# A nanobody interface with a JAB1/MPN/MOV34 domain

A protein surface that mixes aromatic rings with charged groups sets a binder two competing tasks. Covering the rings releases water and is generally favourable, whereas covering a charge is costly unless a suitable partner takes the place of that water. One such surface, formed by a helix and neighbouring loops, lies on a JAB1/MPN/MOV34 metalloenzyme domain-containing protein from Gemmatimonadota. The binder is a nanobody (VHH), whose three variable loops are called CDR1, CDR2 and CDR3.

Target sequence, possibly one domain of the full protein: MIIDRTVLDEIRRAVETQYPNEGCGLLVGEVGGGVRVAHQLAMTNRRIGDGAKAKRYWIAPEDFRAASHAVAAAGLEIVGVYHSHPDAPACPSSYDREHAWPWYRYLIVSVADGTASDVRAWQLRDDRSGFIEHAVRIEN

Starting nanobody: QVQLVESGGGLVQVGGSLRLSCVVSGSTLSLYFIGWYRQAPGKRREMVADIDLGGDANYAGSVKGRFTISRDNAKKTSYLQMNNVKPEDTGVYYCRLLLVRPYWGQGTQVTVSS

Folding the sequences together gives this model.
Amino acid sequence: MIIDRTVLDEIRRAVETQYPNEGCGLLVGEVGGGVRVAHQLAMTNRRIGDGAKAKRYWIAPEDFRAASHAVAAAGLEIVGVYHSHPDAPACPSSYDREHAWPWYRYLIVSVADGTASDVRAWQLRDDRSGFIEHAVRIEN
Amino acid sequence: QVQLVESGGGLVQVGGSLRLSCVVSGSTLSLYFIGWYRQAPGKRREMVADIDLGGDANYAGSVKGRFTISRDNAKKTSYLQMNNVKPEDTGVYYCRLLLVRPYWGQGTQVTVSS
């Protein structure tokens, strides 16, 4: 997965702002021989339940539909989702596995004590048997 | 793995009707949102309508009241009913699943004649 440095910095700031809650958003870009991320769209975490946003995220279907239209109008594609793990590793949880879609890139940002740190990219296998990790290649 | 095949396009007179079909085959994991798009010559591809698993639909302003999207989940098929068609409805119509690997097939041509 290739990502512009300015976009990654935007993602870091967005998820830090949501700490201690999980921040989330969409990865937007192009598909060719691989996935290129050129934009991000921060999304509202609408997870319901006391303290649930600190442990899980949920993007409402309506918000996703609206973003899909804007992305298509720009001639781009939604290529993945990002979310943060407050005070936890940048590794997929069992919840992430149960709710992930195949093919999409899942960028997980660890936010240690309010500061974005480790950033790792994951893809759920088509049979949902597990995640594979993708290198995050940053371009200036 | 997932394939979408659009059909039902053709020549239709202004004010006429046409029904498009989109059949999904392969893995069914991401049938949550089905979207219809169109592209006229020299223009960017635009959203026409989408529909969620429960049948809740959105429409572009230019087609509201004239087009109806529906789906048959058992047949893995979406339909776009086009009524009272106008010359600006001319183009290639595509369907997509919104939660799968993005690709664009051949689509189905709709030509509105006066």

All structures and binding outcomes here are computed predictions, and none comes from an experiment. Residues are numbered sequentially along each chain, without an antibody numbering scheme, and edits always refer to the binder. Each mutant is built on, and compared with, the current lead. At first this is the starting nanobody, which cannot be placed on the target with confidence.

## CDR2 and the flank of CDR1

The first mutant, D50Y/N58Q, gives a weaker modelled interaction. It replaces a CDR2 carboxylate with an aromatic ring and lengthens an amide side chain in the same loop. Neither the parent nor the mutant docks reliably, so the loss cannot be traced to a contact or to either edit.

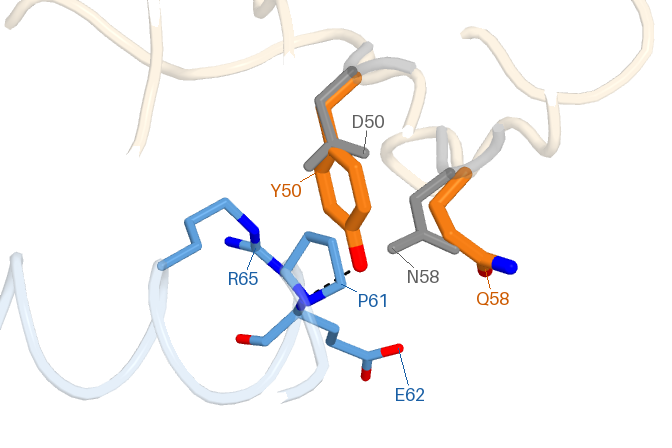
D50Y/N58Q near target P61, E62 and R65, with old side chains in gray, new ones in orange and target residues in blue. The close-ups each come from a single predicted structure, whose polar contacts are dashed; the text follows the consensus of the predictions, so the two can differ.

S30I, in CDR1, leaves predicted binding about where it was. The branched hydrocarbon that replaces the serine hydroxyl finds no lasting partner on the target, and the starting design remains the current lead.

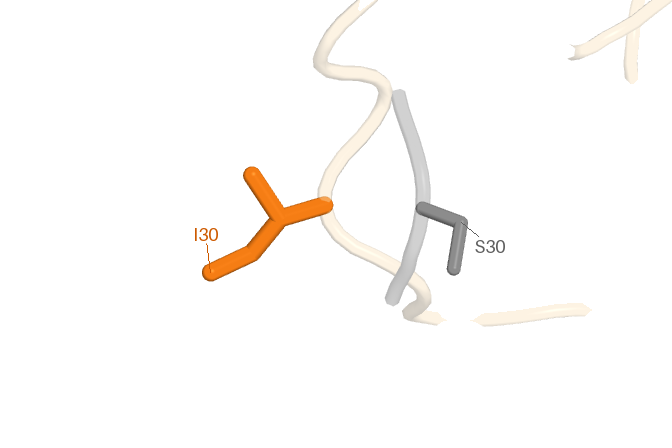
S30I, with no target residue near enough to draw.

S30D, at the same position, brings a predicted gain and is carried forward. Like the isoleucine, the aspartate makes no persistent contact, so the interface does not explain the result. An indirect effect on the loop or on overall charge is possible. This design has a usable pose, against which further edits can be read.

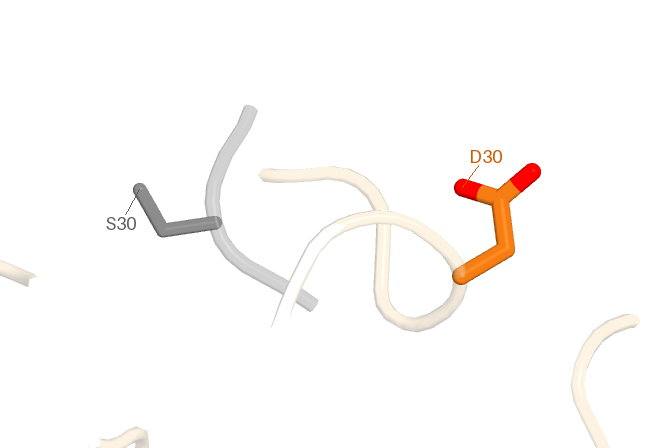
S30D, with no target residue within drawing range.

With D50N/P102L, the modelled interaction gets much weaker. In the current lead, binder D50 forms a salt bridge with R65 on the target helix, while binder P102, in CDR3, rests against target E77 and W103. The mutant has no dependable binding geometry. Asparagine removes the charge and leucine removes proline's backbone restraint, and either could be responsible.

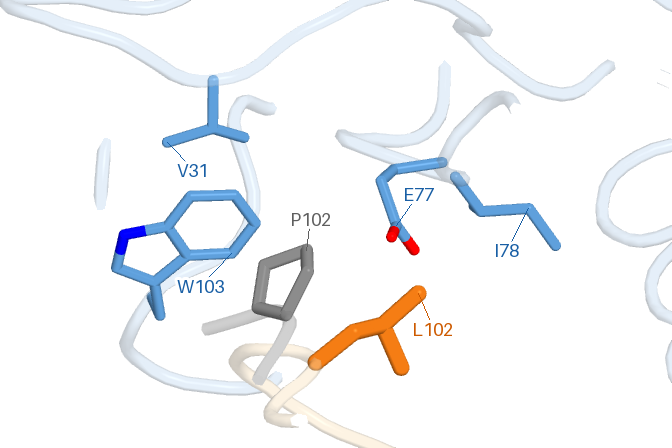
P102L beside target V31, E77, I78 and W103.

D56S makes no appreciable difference to predicted binding and is not kept. The CDR2 aspartate only grazes target R65, whereas the serine hydrogen-bonds to it through the backbone. Since that bond needs no particular side chain, the position may tolerate more than one small polar residue.

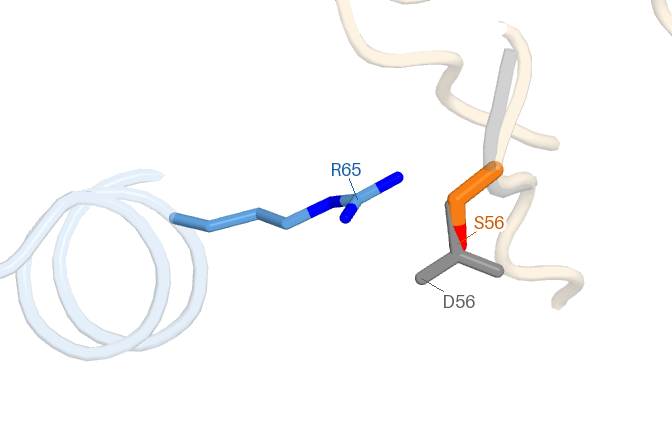
D56S next to target R65.

## CDR1, CDR3 and the target's aromatic residues

The mutant L31F/L99D scores below the current lead. Binder L31, in CDR1, brushes target W101, and binder L99, in CDR3, lies against target F64 and W101. After the edits, the pose is uncertain. A carboxylate among aromatic rings is a plausible liability, but this pair alone cannot separate it from the added bulk at position 31.

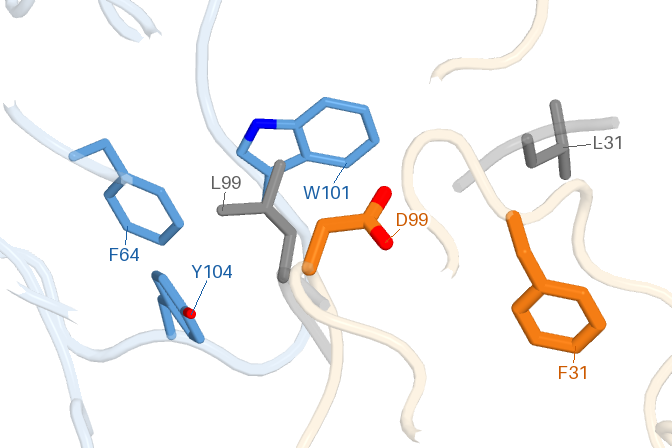
L31F/L99D near target F64, W101 and Y104.

A57I produces a predicted loss. The CDR2 alanine has no consistent contact with the target, yet the isoleucine mutant can no longer be positioned reliably. No lost contact accounts for this, and any effect on the surrounding loop remains conjecture.

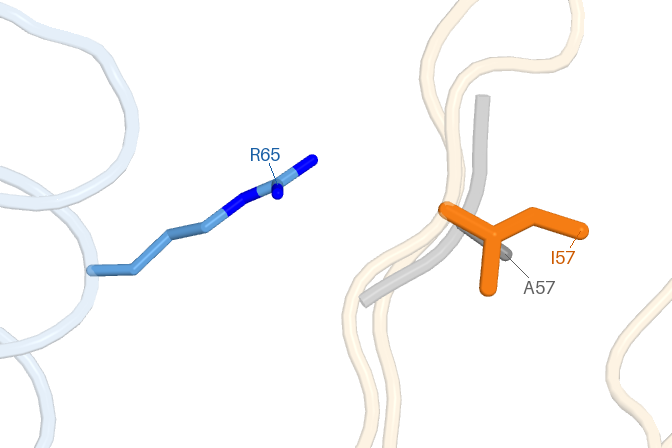
A57I in the vicinity of target R65.

Y32L scores level with the current lead and is set aside. The CDR1 tyrosine leans on target W101, while the leucine meets target P61 on the helix. One nonpolar contact is exchanged for another, which suggests that an aromatic ring is dispensable here.

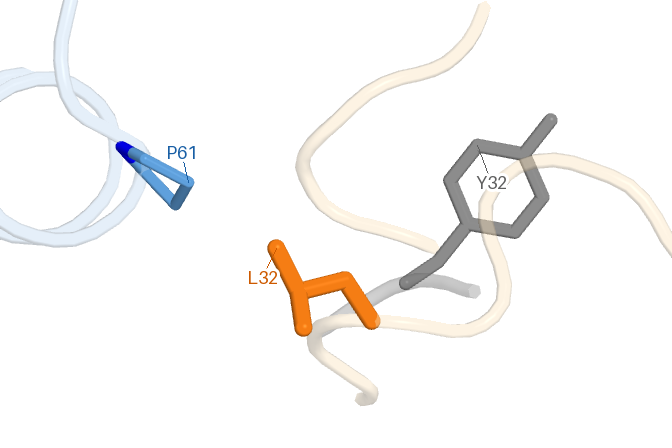
Y32L beside target P61.

L99D on its own causes a large predicted loss. The leucine's contacts with target F64 and W101 give way to an unresolved pose, and this time the edit is isolated. Aspartate probably pays to shed its water while offering the rings little nonpolar surface. Why the earlier mutant that also carried L31F loses less is unclear.

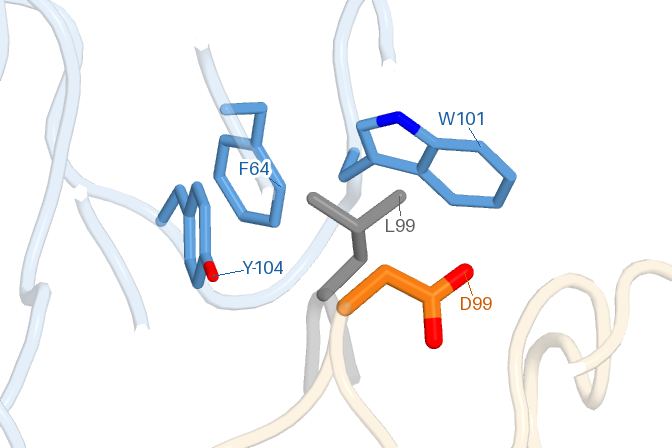
L99D among target F64, W101 and Y104.

L99T/R101W also falls far below the current lead in predicted binding. Besides shortening binder L99 and giving it a hydroxyl, it replaces binder R101, which lies along target W103, with a rigid, uncharged ring system. No trustworthy pose remains. The result fits a preference for leucine at position 99, although the loss of arginine could matter as much.

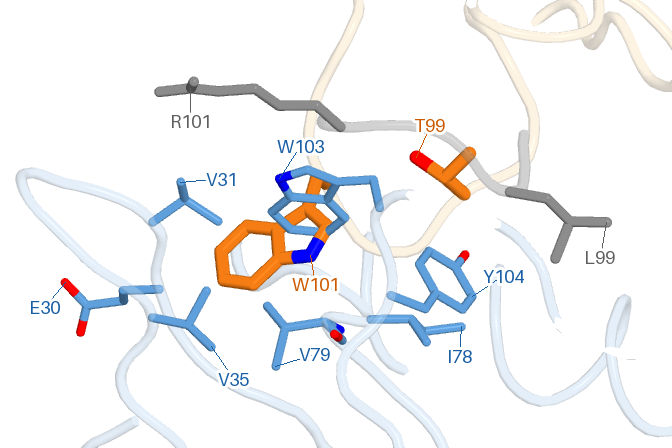
L99T/R101W with nearby target residues, including V31, I78, W103 and Y104.

## Binder contacts with the helix and the tryptophan loop

D50E weakens the modelled interaction sharply. Glutamate keeps the charge with which binder D50 pairs with target R65, and adds just one methylene group, yet the complex loses its defined arrangement. The likely inference is that the carboxylate must sit at the right distance from the backbone. This agrees with the losses of the tyrosine and asparagine mutants, although both carried a second edit.

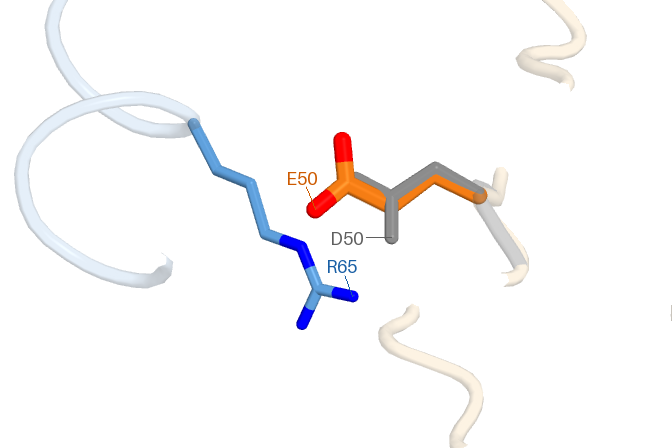
D50E facing target R65.

Y32L/V100P scores above the current lead and replaces it. Binder V100, in CDR3, only skims target Y104, but the proline settles against target W101. Position 32 gives up its own contact with that tryptophan, and binder P102 trades target E77 for Y104. Because Y32L alone is neutral in the same parent, the gain points to V100P, at least alongside L32. Proline may both stiffen the loop and present its ring to the indole.

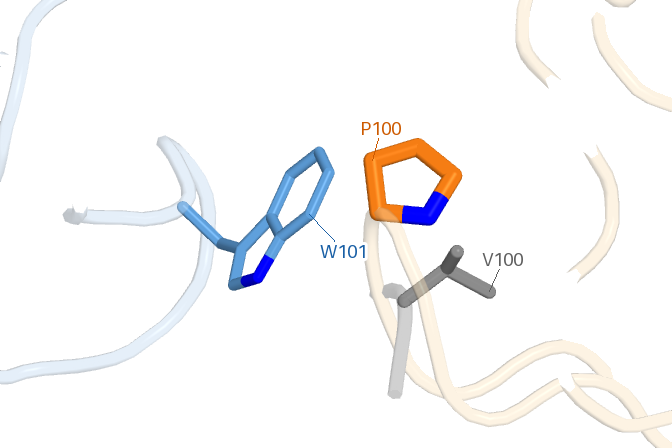
V100P beside target W101.

## CDR2 around target R65

Combining two earlier edits as D56S/A57I makes the modelled interaction stronger, and both are retained. By now binder D56 has a backbone hydrogen bond and a salt bridge to target R65. Serine keeps the former and substitutes a hydrogen bond for the latter, while position 57 stays at the fringe of the arginine. Elsewhere, binder L32 gains contact with target W101, and binder L99 with target Y104.

Singly, in an earlier parent, these edits were neutral and unfavourable, respectively. Their effect therefore seems to depend on each other or on the intervening edits, and neither can take the credit alone.

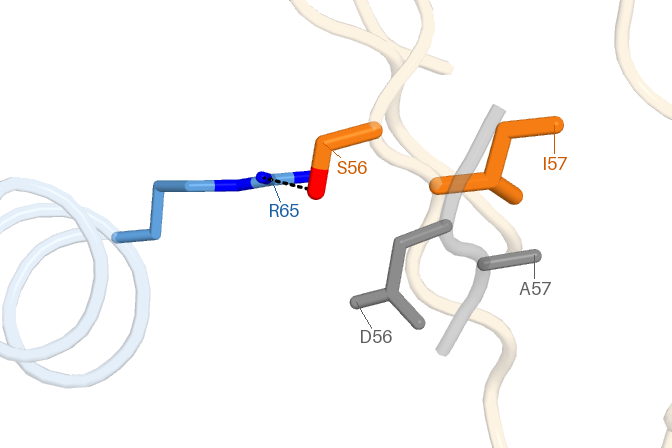
D56S/A57I alongside target R65.

I51L yields a predicted gain and enters the current lead. Both isomers make only glancing contact with target R65, and the differences lie around them. Binder D50 and D52 now press against that arginine and binder F33 against target F64, while binder L98 loses contact with target S68. Moving the side-chain branch may let CDR2 and its neighbours sit more closely on the helix.

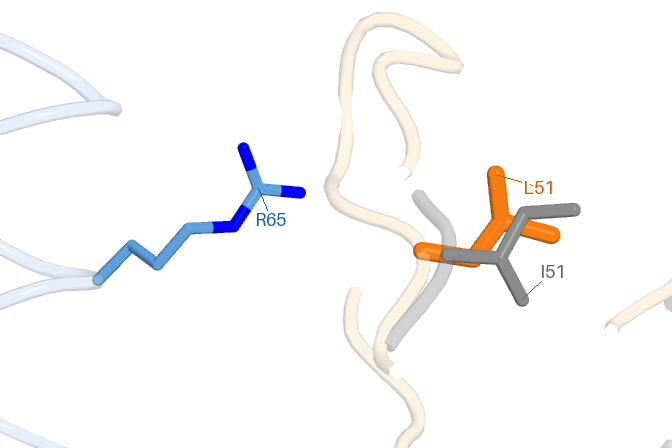
I51L near target R65.

G54L leaves the modelled interaction essentially unchanged and is not adopted. The glycine has no regular partner, and the leucine reaches only the edge of target P61. There appears to be room for a side chain but little surface for it to bury.

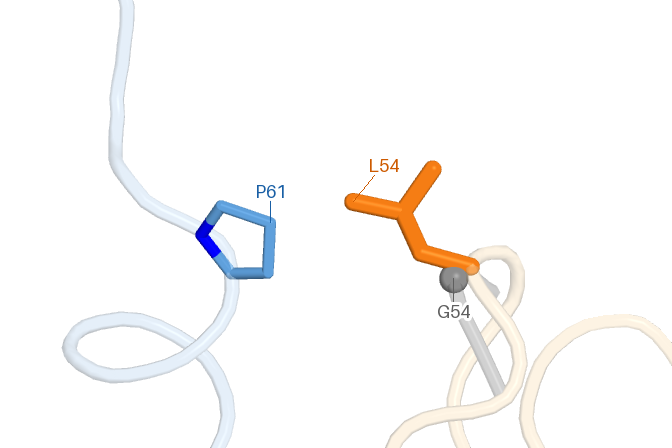
G54L close to target P61.

The reversion S56D brings neither a predicted gain nor a loss, so serine stays. Both residues make the backbone hydrogen bond to target R65. Serine is thus not essential in this background, and another negative charge near the arginine offers no evident advantage.

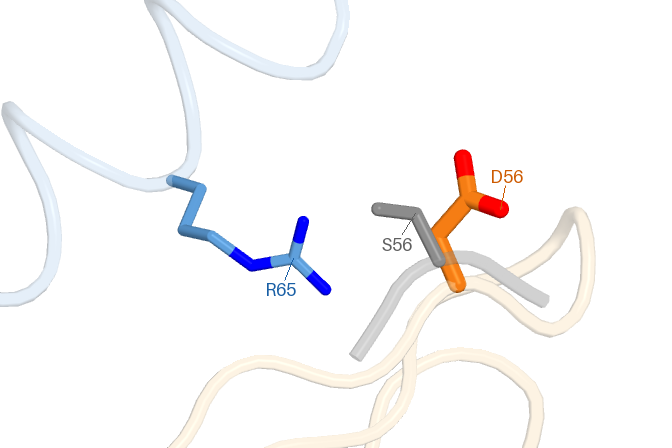
S56D adjacent to target R65.

## CDR3 along target E77, W103 and Y104

S56F/P102G leads to a large predicted loss. Binder S56 had supplied its backbone bond to target R65, and binder P102 had nestled against target W103 and Y104. The mutant's placement is uncertain. Phenylalanine could crowd CDR2, while glycine removes a contacting ring and loosens CDR3. Both mutants lacking binder P102 fare badly, but neither isolates its role.

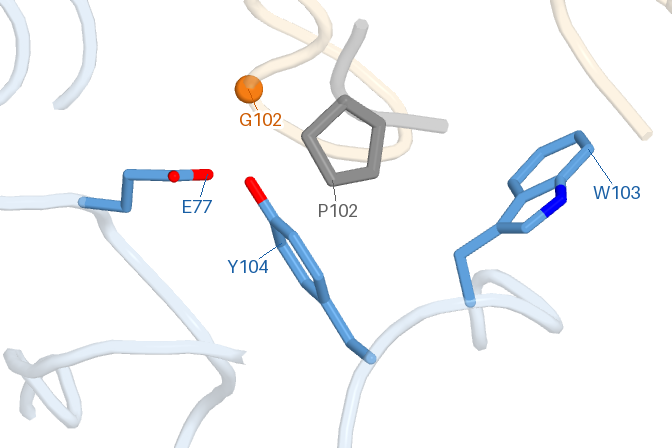
P102G near target E77, W103 and Y104.

For R96P/L98G, predicted binding drops far below that of the current lead. Binder R96 had formed a salt bridge with target E77, and binder L98 had combined a contact with target F64 and a backbone hydrogen bond to target Y104. No convincing pose survives. The edits remove a charge and a nonpolar side chain and may distort the base of CDR3, but their shares of the loss cannot be separated.

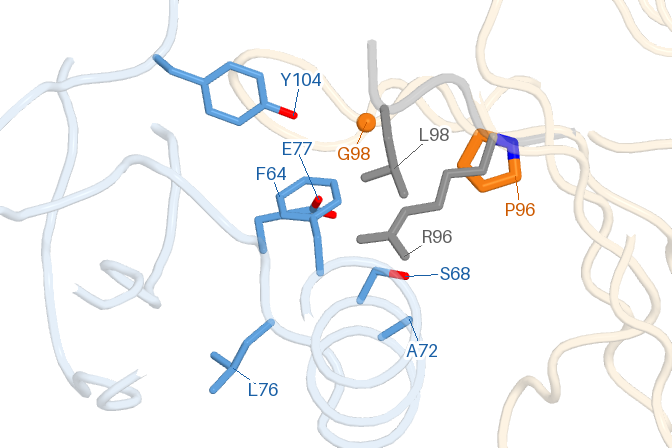
R96P/L98G with target residues including F64, S68, E77 and Y104.

## The assembled interface

The best design overall is the lead obtained with I51L, which carries S30D/Y32L/I51L/D56S/A57I/V100P. Its predicted binding is far stronger than that of the starting nanobody, although its modelled interface is only moderately confident.

Final nanobody: QVQLVESGGGLVQVGGSLRLSCVVSGSTLDLLFIGWYRQAPGKRREMVADLDLGGSINYAGSVKGRFTISRDNAKKTSYLQMNNVKPEDTGVYYCRLLLPRPYWGQGTQVTVSS

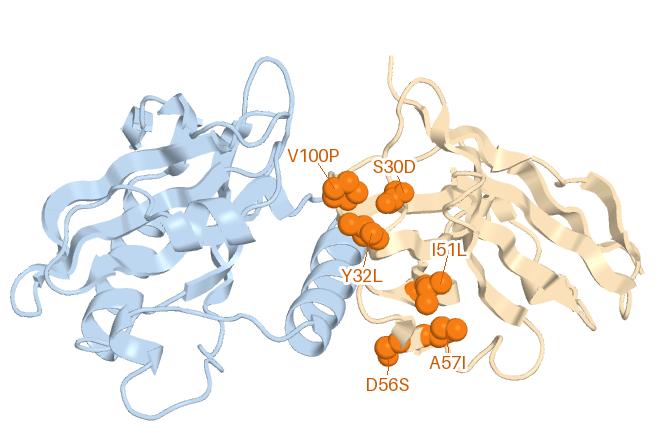
The whole final complex, with the target in pale blue, the binder in pale orange and the side chains that differ from the start as orange spheres.

On the helix, the predictions favour short acidic side chains around target R65. Binder D50 and D52 form salt bridges with it, and D50 also hydrogen-bonds to target H69. Binder F33 and N58 flank the arginine, and position 56 bonds to it through the backbone, with serine or aspartate serving about equally well. Framework residues extend the interface, binder M47 meeting target H69 and binder Y37 and W104 meeting target A72, though no mutant tests them.

Over the aromatic residues, the predictions favour leucines and prolines. Binder L32, L53, L99 and P100 gather around target W101, binder F33 and L98 cover target F64, and binder P102 lies against target W103 and Y104. The backbone of binder L98 also bonds to target Y104. Polar partners border this patch: binder R96 and W104 engage target E77, and binder R101 pairs with target D126 while lying along target W103. Away from the main contacts, aspartate at binder position 30 and leucine at 51 are preferred, apparently for indirect reasons.

The clearest things to avoid are aspartate at binder position 99 and a longer acid at position 50, each of which produces a large predicted loss on its own. Paired edits also counsel against replacing binder R96, L98, R101 or P102, with less certainty about each. Added hydrophobic bulk at positions 30 and 54 earns nothing, and isoleucine at 57 depends on its context. Overall, the predictions favour a binder that covers the target's rings with nonpolar side chains and meets its charges with partners of the right length.